A phenylalanine on one of the target's loops lay among several side chains of the starting binder, an 82-residue helical minibinder. The target was a secreted protein from Mycobacteriaceae.

Target: MTRWTGLMVAAITLTTGGIAASTAVAPNVACACSCVDVRKDSASIKEWLGHAQAIFVGTPTDTQLISDPETGRTIYQFAVREVYKGDVGPTTTVKVENFGPTCGRSYDIGTEYFVVAGKPDEIPHDTRPNAPAAYGDNRCSLTQVAAGSDLPGPAQTAYGTPHAPTGPAVTLPG

Starting binder: DELQRKLRELAKKSAQGRLMYLIFNWYLKKHGGDLKKAVEDFKKLHEKKIAEMREAGYPKEMVDEFERDYKEMLKVVEEAAQ

Predicted structure:
């Protein structure tokens, strides 16, 4: 193994010269939206739940575009039934990218989701037109349709019995 | 009004259909109601996104579903723009 490790150091020298084009192409294509399988084991699920800003069960009721559709985002309003983590109100908002290449996510209006939401703006120095939302989500999160989800177990283990949404109500503008 | 009714019917079928409905109306507003220009922008955007998903190696089934929803709405808006 150590001799193979030494061979990899020599190969790394070659990759900076010759294979750099391969890594530049492959990471660009593969990194457009490459979701790591985060749900293979209970430790990974616990870690991802720990990074969440909010964990709640709710139903999207409306949507609104933010600015230019090509580079813009969409905000979903949720009616919230119960909360596992965060100061979530009876209504809240979740910002998502519009399209798959930027890890875009959509929700079926009227379908209840177990939502594992993060910060609404995680891209540093993002200069795109924007609007405020309470949380953010993407296609790689643990968020899933609530019916049949096994996430309530791990979420209760981490955060206890879910409670009513007592945080501030947040709605779409207008 | 007939166009908007058809678009709202498509928007009720799925979250993707609802997004495409919102996008088309955004372009329509941008162009002051000019249907031909709104359709042109609508096509350019969605065909670009489909190409990007294929190049990125998204599952075929996912891209096909997106393309199906796009073409369904495209048919409606193109007919209105004739």

All structures and binding effects here are model predictions, and experiments might show otherwise.

That phenylalanine, Phe99, met the binder's second and third helices. The second also crossed the target's strand at Thr63 and Leu65 and reached its Pro69, while a binder loop lay against target Gly100. Each mutant was compared with the baseline, the best design up to that point.

## Mutant 1: Ile23Thr + Leu45Gln

Binder Ile23 and Leu45 both touched target Pro69 and Phe99, and Leu45 also met Glu70. The double mutation compromised predicted affinity. No reliable pose emerged, perhaps because polar side chains suited this largely hydrophobic patch poorly.

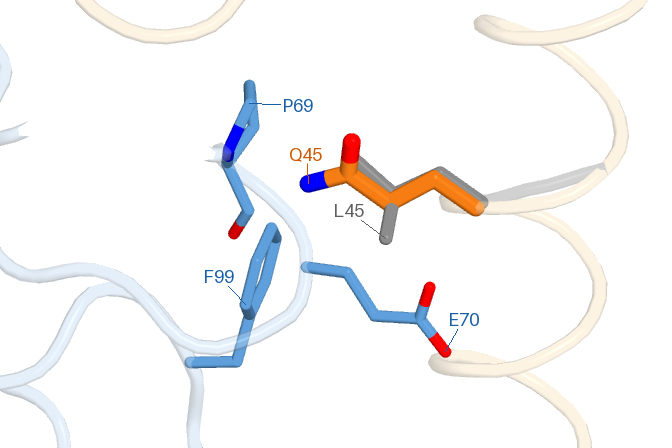
Leu45Gln overlaid on the baseline pose near Pro69, Glu70 and Phe99, with the old side chain gray, the new one orange and target residues blue. In every panel, a dashed line is a polar contact in that particular model; the text follows the consensus of the predictions, so the two can differ.

## Mutant 2: Leu45Phe

This time Leu45, on the third helix against the same three target residues, changed alone. Leu45Phe was likely beneficial for binding and became the baseline. The pose shifted, but Phe45 kept all three partners; its broad ring probably covered Pro69 and Phe99 more fully.

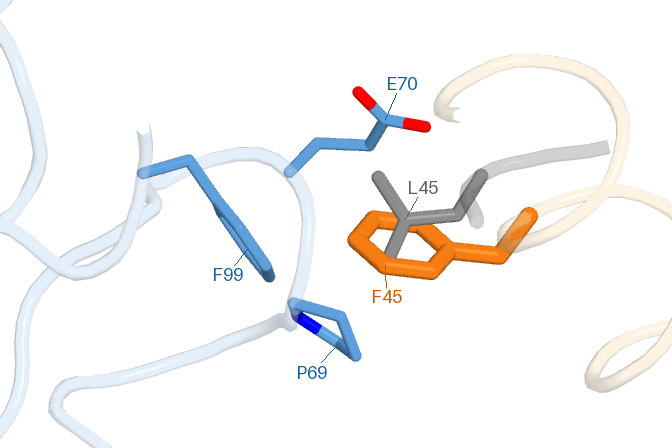
Leu45Phe beside target Pro69, Glu70 and Phe99.

## Mutant 3: Tyr27Leu + Tyr58Phe

Binder Tyr27 rested on target Pro69, and the loop residue Tyr58 on target Cys31, Gly100 and Pro101. Together, the mutations appeared to disfavor binding strongly in the model. The pose was uncertain, and losing either the ring at 27 or the hydroxyl at 58 could have mattered.

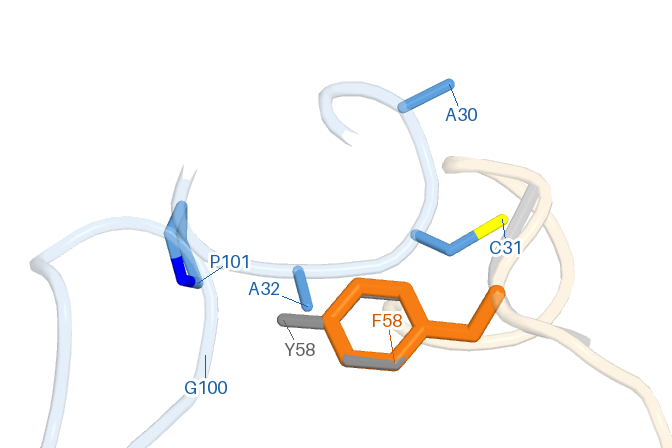
Tyr58Phe overlaid on the baseline pose near target Cys31, Gly100 and Pro101.

## Mutant 4: Tyr27Met + Gly57Thr

Binder Tyr27 lay on target Pro69, while Gly57 only grazed target Ala30 and Cys31. The pair lowered predicted affinity and gave no dependable pose. Methionine may have missed the ring's fit against proline, or threonine may have strained the loop.

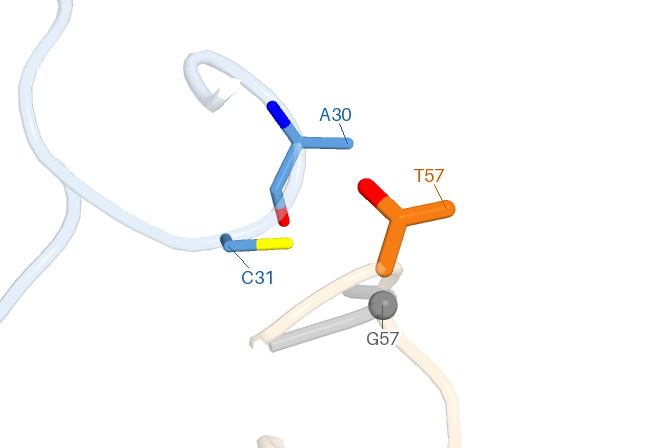
Gly57Thr overlaid on the baseline pose near target Ala30 and Cys31.

## Mutant 5: Leu22Ala

Leu22, on the binder's second helix, lay across target Thr63 and Leu65. Leu22Ala was likely detrimental to binding. In a different pose, Ala22 reached only Leu65, suggesting that a methyl group was too short to cover the strand.

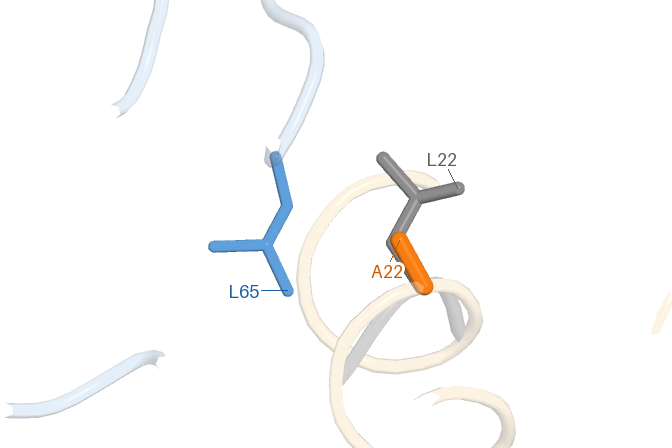
Leu22Ala beside target Leu65, with the old binder overlaid on the new pose.

## Mutant 6: Phe45Tyr

Binder Phe45 sat against target Pro69, Glu70 and Phe99. Taken on its own, Phe45Tyr appeared to disfavor binding in the model. No pose could be trusted, but the added hydroxyl may have been crowded or buried without a partner.

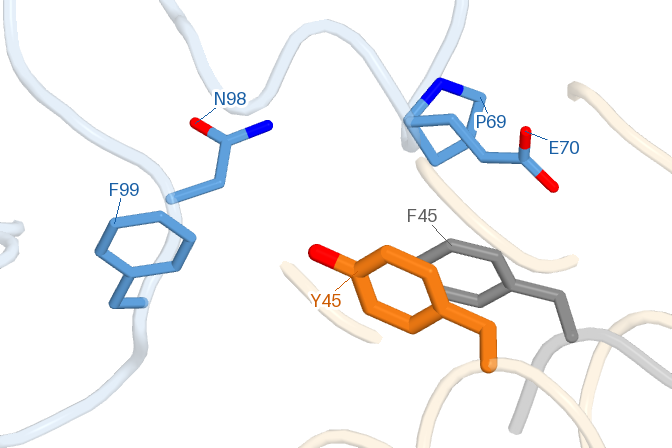
Phe45Tyr near target Pro69, Glu70, Asn98 and Phe99.

## Mutant 7: Gly17Lys + Arg18Gln

On the binder's second helix, Gly17 had no persistent target contact. Arg18 formed a salt bridge with target Asp62, hydrogen-bonded to Thr63 and touched Ile109. The double mutation greatly boosted predicted affinity and became the baseline.

The pose shifted: Gln18 simply leaned on Thr63, Lys17 still had no steady partner, and binder Tyr58 left target Cys31. These contacts did not explain the gain. Replacing glycine may have stiffened the helix, or removing arginine may have let it settle better, but neither mutation was tested alone.

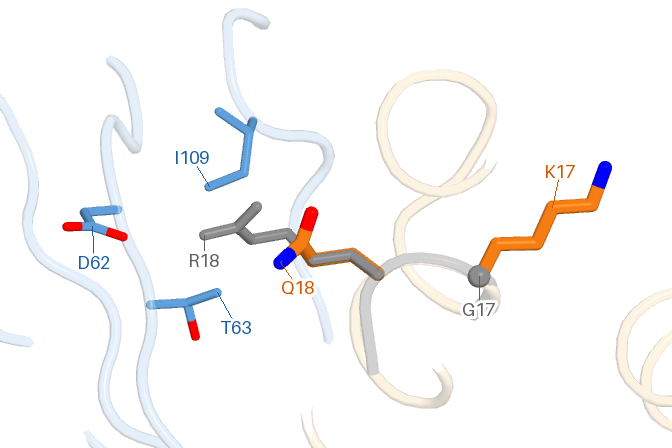
Gly17Lys + Arg18Gln with target Asp62, Thr63 and Ile109.

## Mutant 8: Leu22Tyr

In the new baseline, binder Leu22 contacted target Thr63, Gln64 and Leu65. Leu22Tyr was likely very detrimental to binding. It yielded no convincing pose, plausibly because the ring was too bulky to fit between helix and strand.

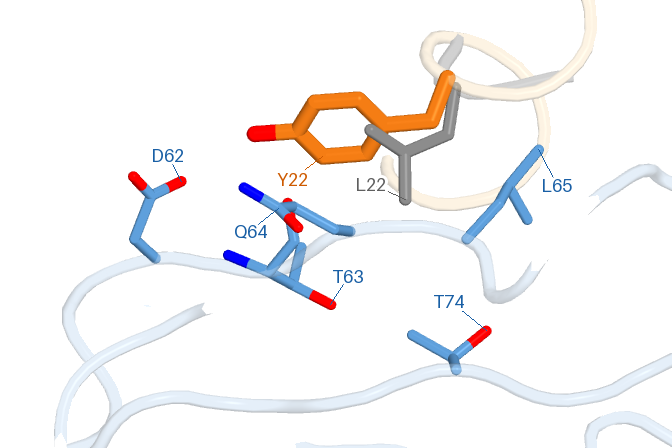
Leu22Tyr overlaid on the baseline pose near target Thr63, Gln64, Leu65 and Thr74.

## Mutant 9: Leu22Phe

The same leucine, lying along target residues 63 to 65, became phenylalanine. By itself, Leu22Phe appeared to disfavor predicted binding strongly. The pose was again unreliable, which pointed to the ring rather than tyrosine's hydroxyl. With alanine also worse, leucine seemed well matched to the space.

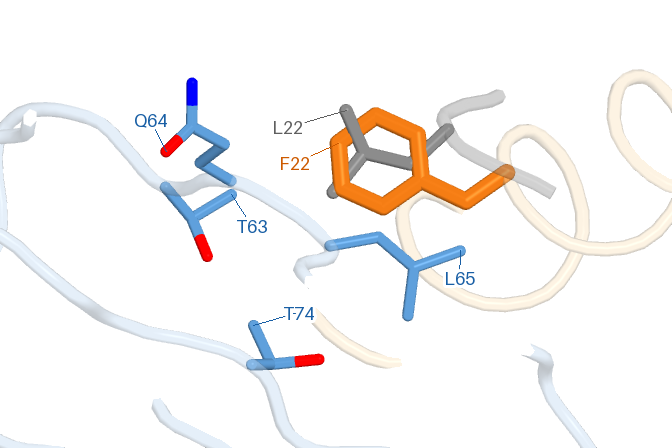
Leu22Phe near target Thr63, Gln64, Leu65 and Thr74.

## Mutant 10: Leu19Glu + Tyr58Phe

Binder Leu19 touched target Asn98 and Phe99. Tyr58 now nestled against target Ala32 and Cys103 and hydrogen-bonded to the Gly100 backbone. The two mutations severely compromised predicted affinity.

In a shifted pose, Glu19 kept Asn98 and hydrogen-bonded to the Phe99 backbone, while Phe58 moved to target Pro101 and Thr102. Binder Met53, Met62 and Phe66 also met Pro101, but Ile23 lost target Leu65, and Trp26 lost its hydrogen bond to the target's Ser67 backbone. Either the charge at 19 or the missing hydroxyl at 58 could have unseated the binder.

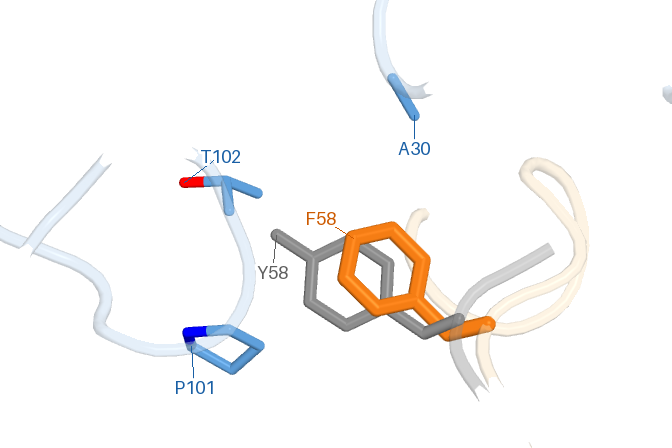
Tyr58Phe near target Ala30, Pro101 and Thr102, with the old binder overlaid on the new pose.

## Mutant 11: Leu19Phe + Lys49Ala

Binder Leu19 and Lys49 both lay against target Phe99, with Leu19 also on Asn98. The combination was likely very detrimental to binding, and left the pose unresolved. Crowding at 19 and lost coverage at 49 were both plausible causes.

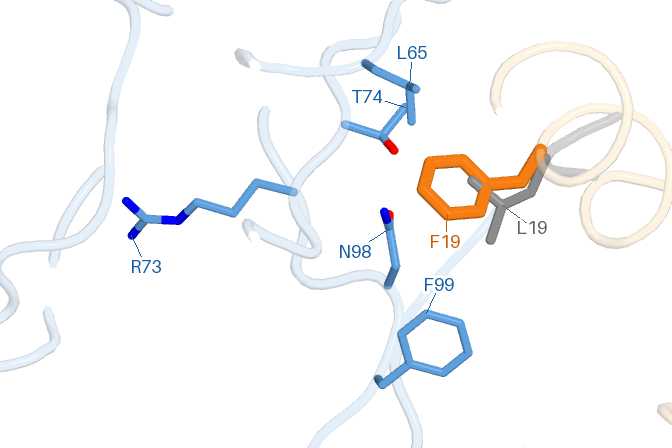
Leu19Phe overlaid on the baseline pose near target Leu65, Thr74, Asn98 and Phe99.

## Mutant 12: Lys49Glu

Lys49 reached from the binder's third helix to target Phe99. On its own, Lys49Glu appeared strongly unfavorable for modelled binding. No firm pose was found. Lysine's long chain and positive charge can both suit an aromatic ring, whereas glutamate is shorter and negative.

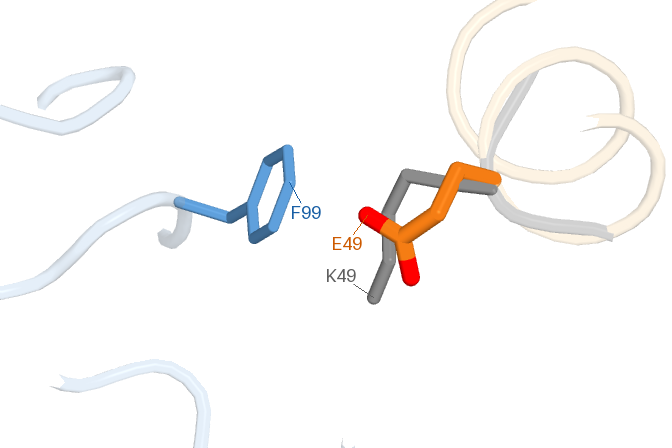
Lys49Glu overlaid on the baseline pose beside target Phe99.

## Mutant 13: Pro59Val

Pro59, in the binder's loop, sat on target Cys33. The Pro59Val mutation sharply reduced predicted affinity. The pose moved, Val59 merely brushed target Met8 and Val29, and binder Tyr58 lost its Gly100 hydrogen bond while picking up target Pro101. Proline's rigidity had probably kept its neighbor in position.

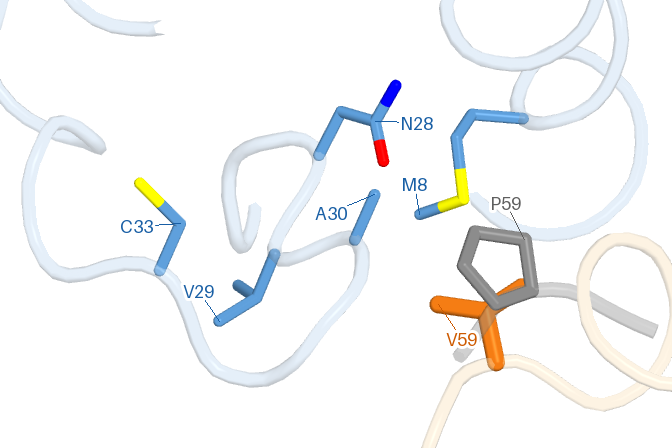
Pro59Val with target Met8, Val29 and Cys33.

## Mutant 14: Tyr58Leu

Binder Tyr58 contacted target Ala32 and Cys103 and hydrogen-bonded to the Gly100 backbone. Tyr58Leu was likely very detrimental to binding. In an altered pose, Leu58 and binder Met62 rested on target Pro101. Leucine offered neither ring nor hydroxyl, so the loop presumably lost its anchor.

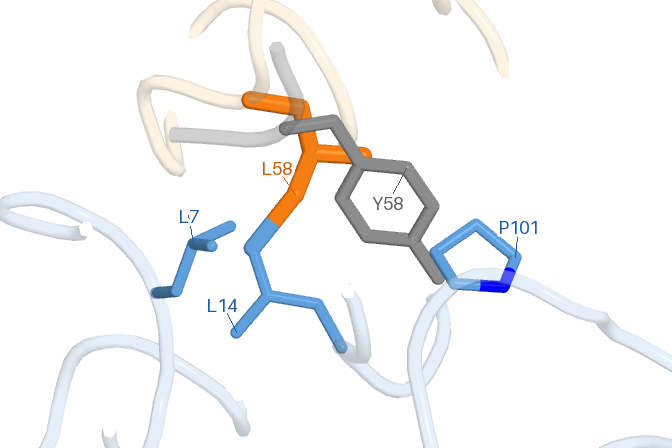
Tyr58Leu with target Leu7, Leu14 and Pro101, the old binder overlaid on the new pose.

## Mutant 15: Met53Thr

Met53, on the binder's third helix, made only glancing contact with target Phe99. Taken alone, Met53Thr appeared to disfavor binding heavily in the model. The pose shifted and Thr53 met target Pro101. The contacts hardly explained so large a loss, though a β-branched residue may have disturbed the helix.

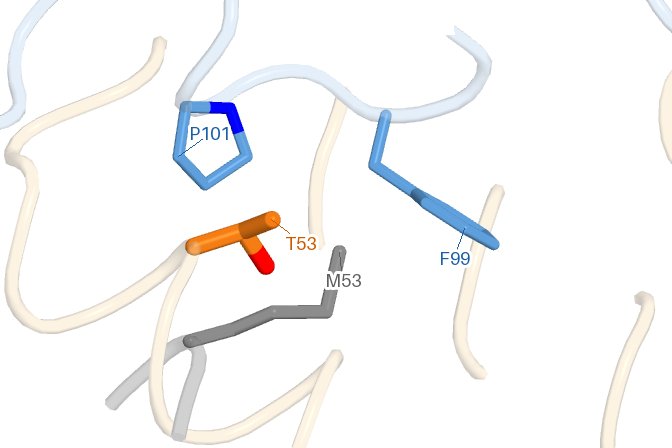
Met53Thr near target Phe99 and Pro101.

## Mutant 16: Leu19His + Tyr58Ile

Binder Leu19 lay on target Asn98 and Phe99, and Tyr58 engaged target Ala32, Gly100 and Cys103. The double mutation greatly weakened predicted affinity and produced no credible pose. Isoleucine, like leucine, could not supply Tyr58's hydrogen bond, though histidine's share of the loss remained unknown.

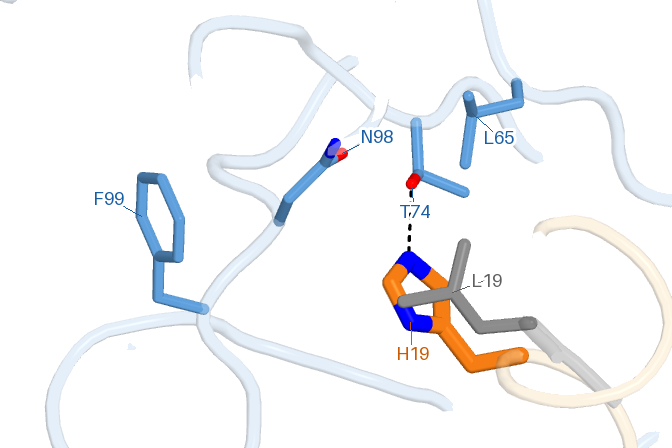
Leu19His near target Leu65, Thr74, Asn98 and Phe99.

## What the target wants

The best design was mutant 7, carrying Gly17Lys + Arg18Gln + Leu45Phe. It was predicted to bind far better than the start, with a confidently modelled interface.

Final binder: DELQRKLRELAKKSAQKQLMYLIFNWYLKKHGGDLKKAVEDFKKFHEKKIAEMREAGYPKEMVDEFERDYKEMLKVVEEAAQ

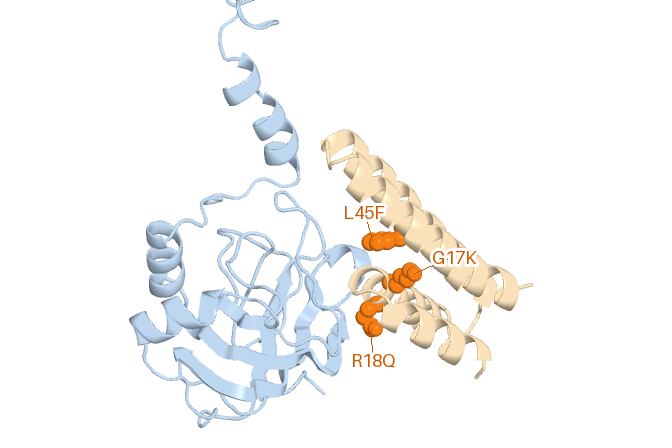
The final complex, with the target pale blue, the binder pale orange and side chains that differ from the start as orange spheres.

Around target Pro69 and Phe99, the predictions favored a largely nonpolar cover, with phenylalanine at binder position 45 over leucine or tyrosine, and lysine at 49 over glutamate. Binder Leu19, Ile23 and Tyr27 completed it, though they were changed only alongside other mutations. Along the target's strand, position 22 did best with a medium-sized aliphatic side chain, and Lys17 with Gln18 outdid the original pair despite giving up a salt bridge.

In the binder's loop, the predictions favored Tyr58, hydrogen-bonded to target Gly100, with rigid Pro59 beside it and methionine kept nearby at 53. Binder Ala15 and Trp26, never varied, added hydrogen bonds to target Asp108 and Ser67, while Met62 and Phe66 met the target's Cys33 and Cys103, and its Phe99, respectively.

The predictions argued against rings or alanine at 22, a hydroxyl at 45, an acid at 49, threonine at 53, and replacing Tyr58 or Pro59. New contacts with target Pro101 were no sign of progress, since after mutant 7 they appeared only in designs predicted to bind far worse.